Engineer: A glutamate on one helix sits at the heart of this site, contacted by two loops of the starting nanobody. The target is a DUF1493 family protein from Alteromonadales.

Target: MESTERLNLFLIECGLDKYVKNDSDLDIKLFHDLDFYGDVAESCIELLRDKYGVDTSYFIFEDYFPDEFPGNTQFQKVLVSLIPFLRKKHVDKSRYKPFTFNKIKCAIASGRLT

Starting nanobody: QVQLQESGGGLVQAGSSLRLACAATGSISKFNSMGWYRQAPGKQRGMVAIITDDGYTYYADSVKGRFTISRDNAKNTVYLQMNSLKPEDTATYYCHATGWESVNGRLRLYPYWGQGTQVTVSS

Predicted structure:
């Protein structure tokens, strides 16, 4: 399977294929542009490692993505049901390195996420 | 627990049609994608067709124009209409789905697989 086909399949599995329709979309940043971070980002990195055979051993997740907001536990379920109107707290995005779809494509092609 | 149940496999002659169905049941009501993979003896499991929750479809080149995937989102059921079957289409066909599931307060992406249904196309 070509690396482009493997990228497309990965994006479909993560529900991200709708953001990548042409080559210019590969510059889109998962966190900075799409607010893709925390548990969902972590799970997609695990898929990249476990199904796509990508070596993630040198990848430092916290350099690119914030962790979930503290309410992702049992408190999150209560707060989400009570806080439909609370604004999402803005994280200082300048603190994090950009993580693009092109980085995923390159990781699949090379077998290493750096 | 999510379960995928395939149906519609069998033995047919080349040129015939078959329709596979896969019904999803269990704790998850919405999938990012559903579709079909196949595996012939001694081969790796390969994608045949995928349909997304938005209705976009993807096909392996070997089946384009002959196979059609469709989905009933209300029933979480995916169908594969297989026309103009060839002996090369002989394989075990597996239903596949992916979706997000909350486990211990964390969202995780899970792949789900059916048990497979045999399609045999004789010349």
């Amino acid at each position: 399977m070509e690396s482009t086909e493997r990228l497309n399949l990965f994006l479909i599995e993560c529900g991200l294929d709708k953001y990548v329709k042409n080559d210019s979309d590969l510059d889109i940043k998962l966190f900075h542009d799409l607010d893709f971070y925390g548990d969902v980002a972590e799970s997609c990195i695990e898929l990249l490692r476990d199904k796509y055979g990508v070596d993630t051993s040198y990848f430092i997740f916290e350099d690119y993505f914030p962790d979930e907001f503290p309410g992702n536990t049992q408190f999150q379920k209560v707060l989400v049901s009570l806080i439909p109107f609370l604004r999402k707290k803005h994280v200082d995005k300048s603190r994090y390195k950009p993580f693009t779809f092109n980085k995923i494509k390159c990781a699949i092609a090379s077998g290493r996420l750096t | 627990q999510v379960q995928l149940q395939e149906s519609g496999g069998g033995l047919v002659q080349a040129g015939s049609s078959l329709r596979l169905a896969c019904a999803a049941t269990g704790s998850i009501s919405k999938f990012n994608s559903m579709g079909w993979y196949r595996q012939a003896p001694g081969k790796q499991r390969g994608m045949v067709a995928i349909i997304t929750d938005d209705g976009y479809t993807y096909y392996a080149d070997s089946v384009k124009g002959r196979f059609t995937i469709s989905r009933d989102n209300a029933k979480n059921t995916v169908y594969l209409q297989m026309n103009s079957l060839k002996p090369e289409d002989t394989a075990t066909y597996y239903c596949h789905a992916t979706g997000w599931e909350s486990v211990n307060g964390r969202l995780r992406l899970y792949p789900y697989w059916g048990q497979g249904t045999q399609v045999t196309v004789s010349s």

Analyst: That glutamate is target E13. Numbering runs sequentially along each chain, without an antibody scheme. All structures and outcomes here are computed, not measured.

Engineer: Tighter or looser binding after T98->Y in the binder's CDR3?

Analyst: Predicted tighter, so this mutant becomes the current lead. Threonine hydrogen-bonds to the backbone of target E13 and rests against that residue. Tyrosine gives up the bond but keeps the contact, and its ring may cover more surface.

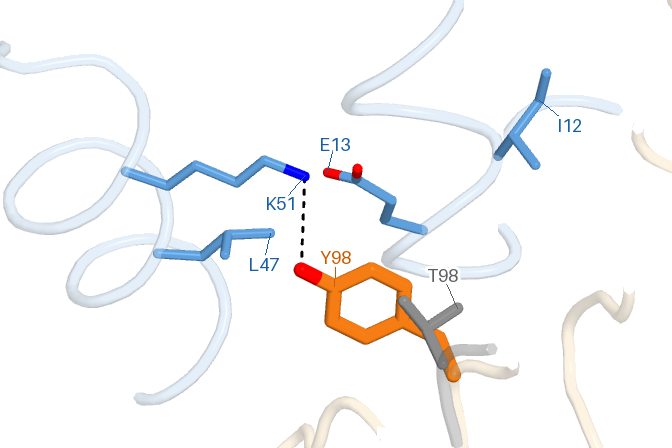
T98->Y, with the old side chain gray, the new one orange, and target I12, E13, L47 and K51 blue. Each close-up shows one of several predicted models, with close polar atoms joined by dashes; the discussion ignores those that don't recur across predictions.

Engineer: What's the binding outcome of Y98->W?

Analyst: No meaningful shift is predicted, and tyrosine stays. Tryptophan reaches target L47 as well as E13, but the larger ring brings no evident benefit.

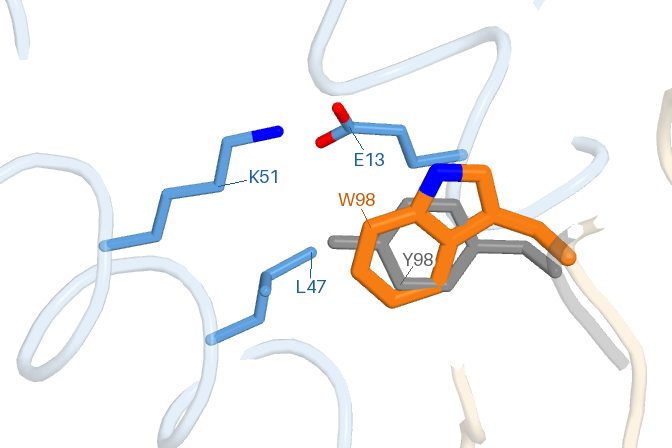
Y98->W beside target E13, L47 and K51.

Engineer: Is it true that W100->F, also in CDR3, would leave binding unaffected?

Analyst: No, predicted binding rises sharply, and the edit is kept. Tryptophan lies against target V40, S43 and C44, while phenylalanine retains only V40. Over in CDR2, binder D54 gains a salt bridge to target K18, and binder Y56 meets K18 and K21. The smaller ring may let the whole nanobody settle differently.

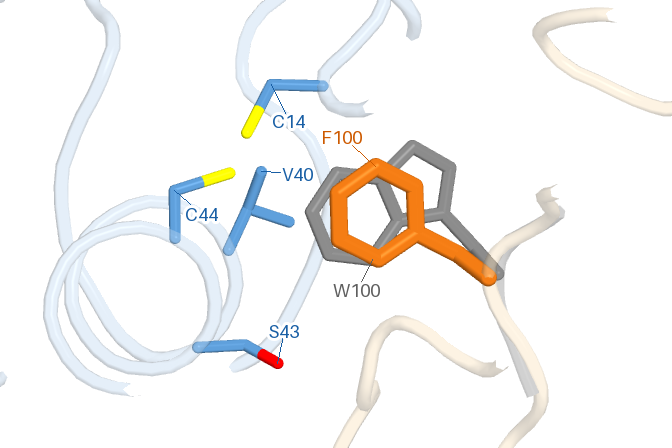
W100->F beside target V40, S43 and C44.

Engineer: Tighter or looser after T52->S and Y58->I in CDR2, with Y98->T and L107->I in CDR3?

Analyst: Neither, really, in the prediction, so the current lead stands. Binder S52 engages target I12 and hydrogen-bonds to D17, both of which threonine only grazes. Binder I58 trades tyrosine's bonds to target D17 and K21 for contact with N8 and L9. Binder T98 regains the E13 backbone bond but loses target L47, and binder I107 adds a backbone bond to target D39. Gains and losses may cancel.

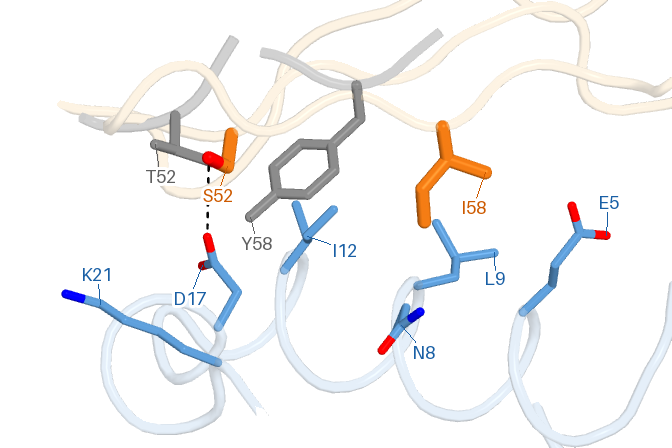
Y58->I and T52->S near target N8, L9, I12 and D17.

Engineer: What's the outcome of Y58->I alone?

Analyst: No meaningful shift in modelled binding, so it isn't adopted. Isoleucine still touches target I12, but its side chain cannot hydrogen-bond to D17 or K21. Those bonds seem dispensable here, or are offset as binder T52 and Y56 close on I12.

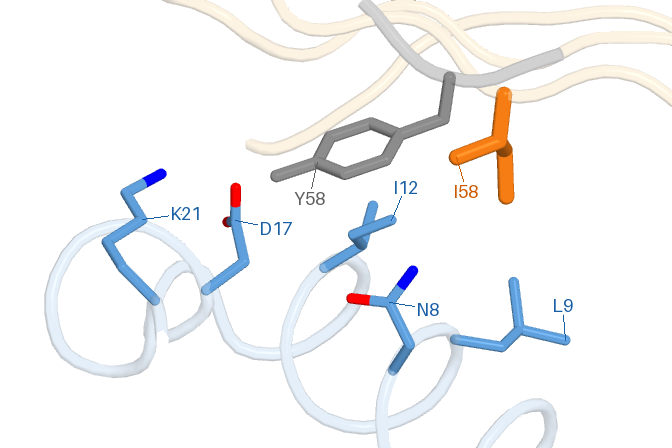
Y58->I near target I12, D17 and K21.

Engineer: Would T52->S and Y56->N in CDR2, plus S102->L and Y110->M in CDR3, leave binding unaffected?

Analyst: No, binding is expected to rise, and all four join the current lead. Binder S52 again meets target I12 and bonds to D17. Binder N56 bonds to D17 too, whereas tyrosine leans on target K18 and K21. Meanwhile binder Y58 shifts toward target E5. Positions 102 and 110 make no lasting contact before or after. Two small donors plausibly suit the D17 carboxylate, though no single edit can take the credit.

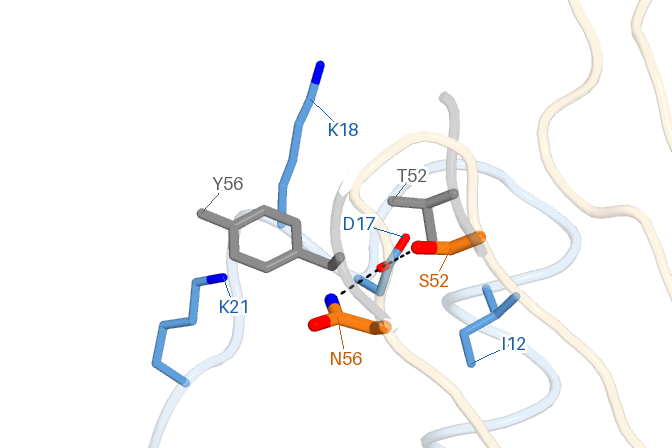
Y56->N and T52->S near target I12, D17, K18 and K21.

Engineer: Tighter or looser after L107->I by itself?

Analyst: Neither, as computed, and leucine stays for this round. Both isomers touch target V40. Isoleucine adds the backbone bond to D39, and binder F100 reaches target C44, without a clear payoff.

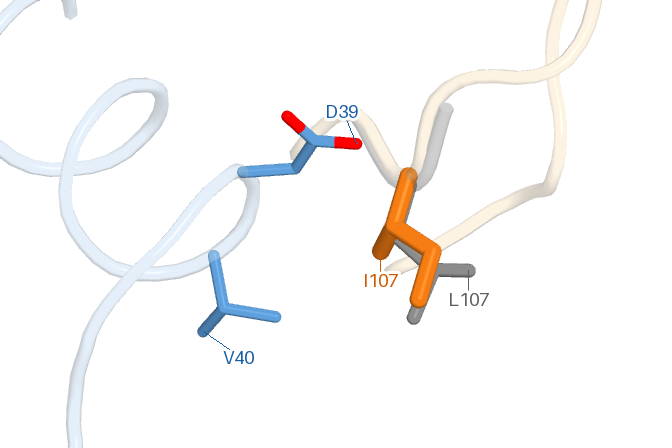
L107->I beside target D39 and V40.

Engineer: What comes of combining D53->Y in CDR2 with Y58->I and L107->I?

Analyst: A predicted improvement, and all three carry forward. Where binder Y58 contacts just target E5, isoleucine spreads along the helix over E5, N8, L9 and I12, a plausible fit for a branched hydrophobe. Binder I107 repeats its D39 bond, and neither residue at 53 holds a contact. The two isoleucines are each neutral alone in earlier mutants, so the gain could reflect their combination, the remodelled CDR2, or one less negative charge near an acidic site.

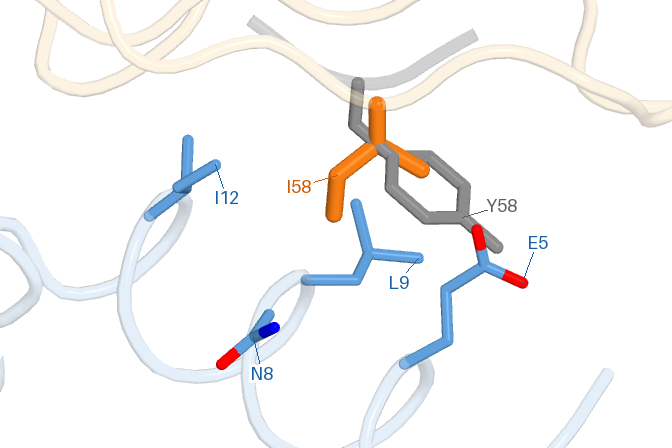
Y58->I along target E5, N8, L9 and I12.

Engineer: Is it true that I58->N, F100->I and I107->Y would leave binding unaffected?

Analyst: No, predicted binding drops, and the current lead stays. Binder N58 hydrogen-bonds to target N8 and the E5 backbone but loses I12. Binder I100 keeps target V40 without C44, and binder Y107 only brushes D39, V40 and S43. Hydrophobic contact thins in three places, which the new bonds apparently don't repay.

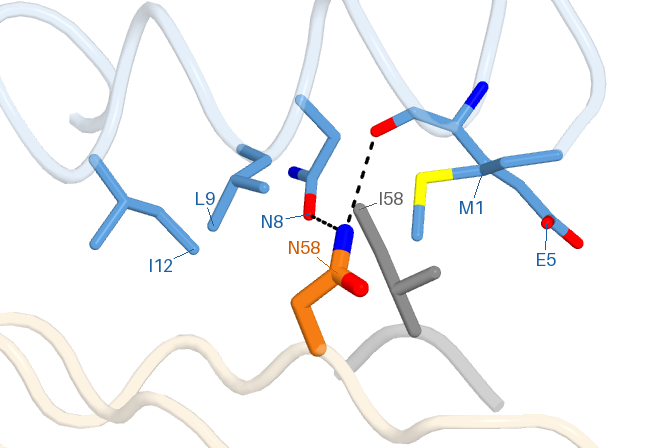
I58->N along target E5, N8, L9 and I12.

Engineer: Tighter or looser after S52->Q?

Analyst: Much looser, by prediction, so serine stays. Glutamine still touches target I12 and bonds to D17, so its own contacts don't explain the drop. Binder N32 loses target C14, suggesting that the longer side chain pushes neighbouring loops out of place.

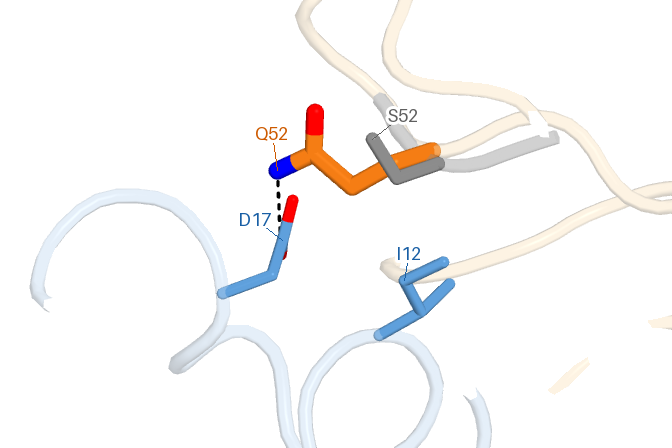
S52->Q beside target I12 and D17.

Engineer: What's the outcome of I51->W, S52->Y and N56->H in CDR2, with G105->K in CDR3?

Analyst: A large predicted reduction, and the mutant is dropped. It can't be placed reliably on the target, so its contacts are unknown. Binder I51 and G105 are only marginal contacts beforehand, while S52 and N56 both bond to target D17. Crowding that pair's space with rings is one possible cause.

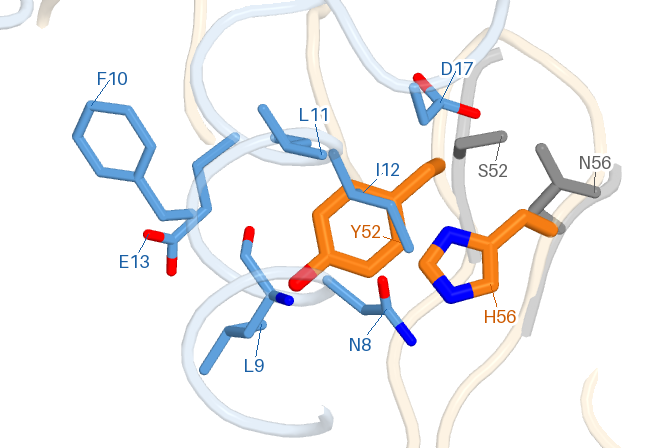
S52->Y and N56->H, overlaid on the earlier design's pose, near target I12, E13 and D17.

Engineer: Would binding be unaffected by N32->T in CDR1, together with I51->V, Y98->W and CDR3's L109->F?

Analyst: No, modelled binding drops steeply, and none is kept. Binder T32 retains the bond to target E13's backbone but stops packing against that residue, W98 adds a bond to it, and position 51 remains peripheral. Binder F109 keeps leucine's contacts with target E13, C14 and L47 and also presses on S43, while binder F100 loses target C44. Two enlarged neighbours may crowd the centre, but these modest changes don't pin down a cause.

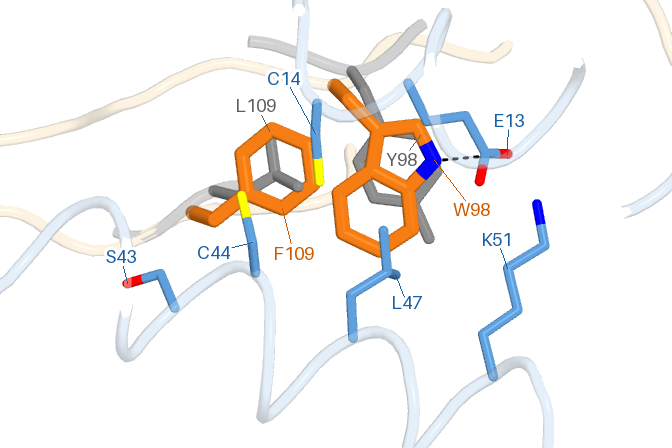
L109->F and Y98->W near target E13, C14, S43 and L47.

Engineer: Tighter or looser after S52->I, D54->S and I58->L?

Analyst: Far looser in the prediction, so the current lead holds. Binder I52 keeps target I12 but has no hydroxyl for D17, and binder L58 merely skims the helix that isoleucine covers. Serine at 54 removes a negative charge near target D17, yet any relief seems outweighed.

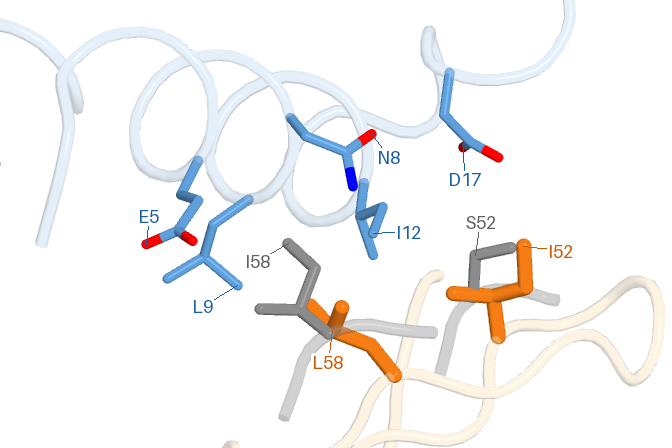
I58->L and S52->I near target N8, L9, I12 and D17.

Engineer: What's the outcome of I50->R in CDR2, with I51->V and F100->K?

Analyst: A large reduction in expected binding, with no dependable bound arrangement, so it is set aside. In the current lead, binder I50 sits on target L9, and binder F100 on target V40 and C44. Burying charges against those nonpolar patches is probably costly, though the edits aren't separated.

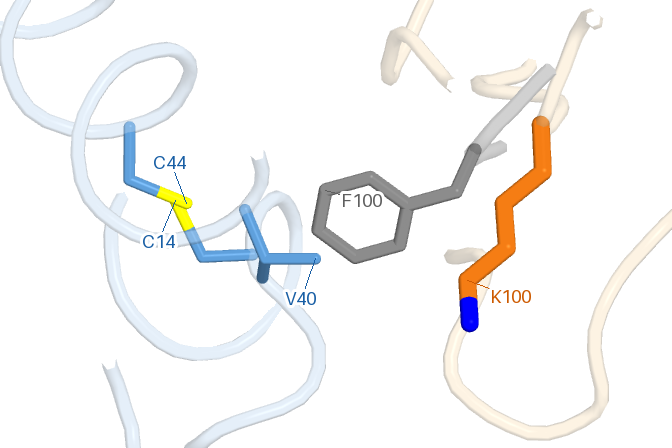
F100->K, overlaid on the earlier design's pose, near target C14, V40 and C44.

Engineer: Is it true that R108->G in CDR3 would leave binding unaffected?

Analyst: Yes, essentially unaffected as predicted, and arginine stays. Glycine loses the salt bridge to target E46 and only grazes S43. That bridge may earn little more than it costs to strip water from the charges.

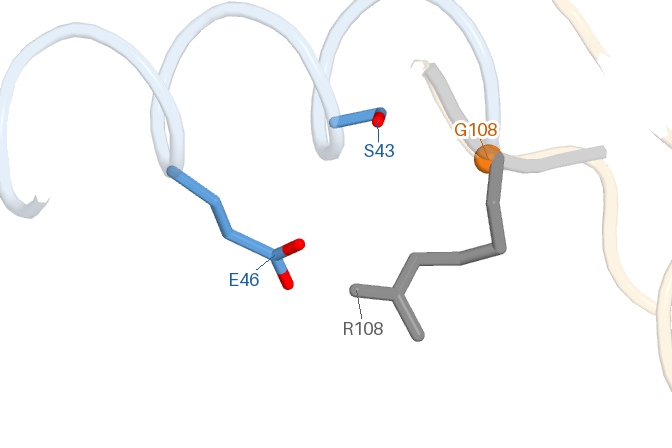
R108->G beside target S43 and E46.

Engineer: Tighter or looser after I50->V, I58->V, Y98->N and I107->M?

Analyst: Neither, really, as modelled, so the current lead is unchanged. Binder V50 keeps target L9, while binder V58 covers only N8 and L9. Binder N98 holds target E13 without L47, and binder M107 holds V40 without the D39 bond. New contacts, binder S33 with target E13 and framework M47 with target M1, may compensate.

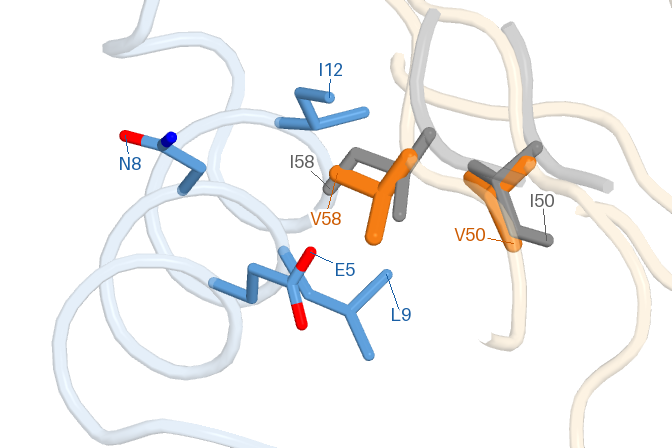
I58->V and I50->V along target E5, N8, L9 and I12.

Engineer: Which design comes out best overall?

Analyst: The one carrying T52->S, D53->Y, Y56->N, Y58->I, T98->Y, W100->F, S102->L, L107->I and Y110->M. It is predicted to bind far better than the start, with a confidently modelled interface.

Its sequence: QVQLQESGGGLVQAGSSLRLACAATGSISKFNSMGWYRQAPGKQRGMVAIISYDGNTIYADSVKGRFTISRDNAKNTVYLQMNSLKPEDTATYYCHAYGFELVNGRIRLMPYWGQGTQVTVSS

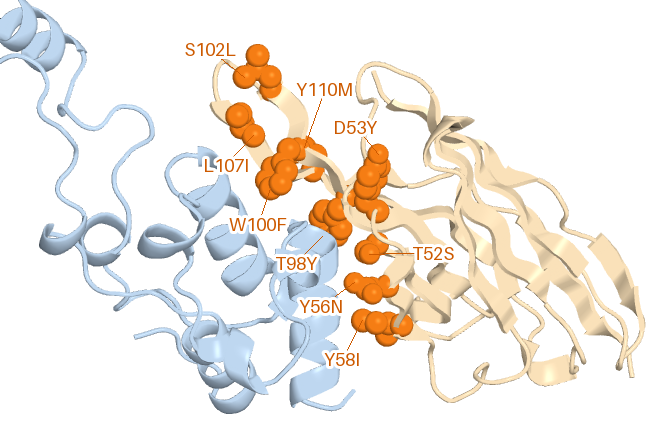
The final complex, with the target pale blue, the binder pale orange, and side chains that differ from the start as orange spheres.

Engineer: So what does this target want from a binder?

Analyst: The predictions favor moderately sized hydrophobes on two patches. Target V40 and C44 take phenylalanine at binder 100, the clearest single gain, with an aliphatic residue at 107 alongside. Target L9 and I12 suit isoleucines at binder 50 and 58, with valines tolerated in one combination. Target D17 suits small hydrogen-bond donors at binder 52 and 56. Around target E13, the favored binder set is N32, Y98 and L109, although 98 accepts several side chains.

They argue against a long side chain at binder 52 and, less directly because those edits come in groups, against charges on the nonpolar patches or extra bulk at the centre. The salt bridge to target E46 looks optional, and an added hydrogen bond is no guarantee of tighter predicted binding.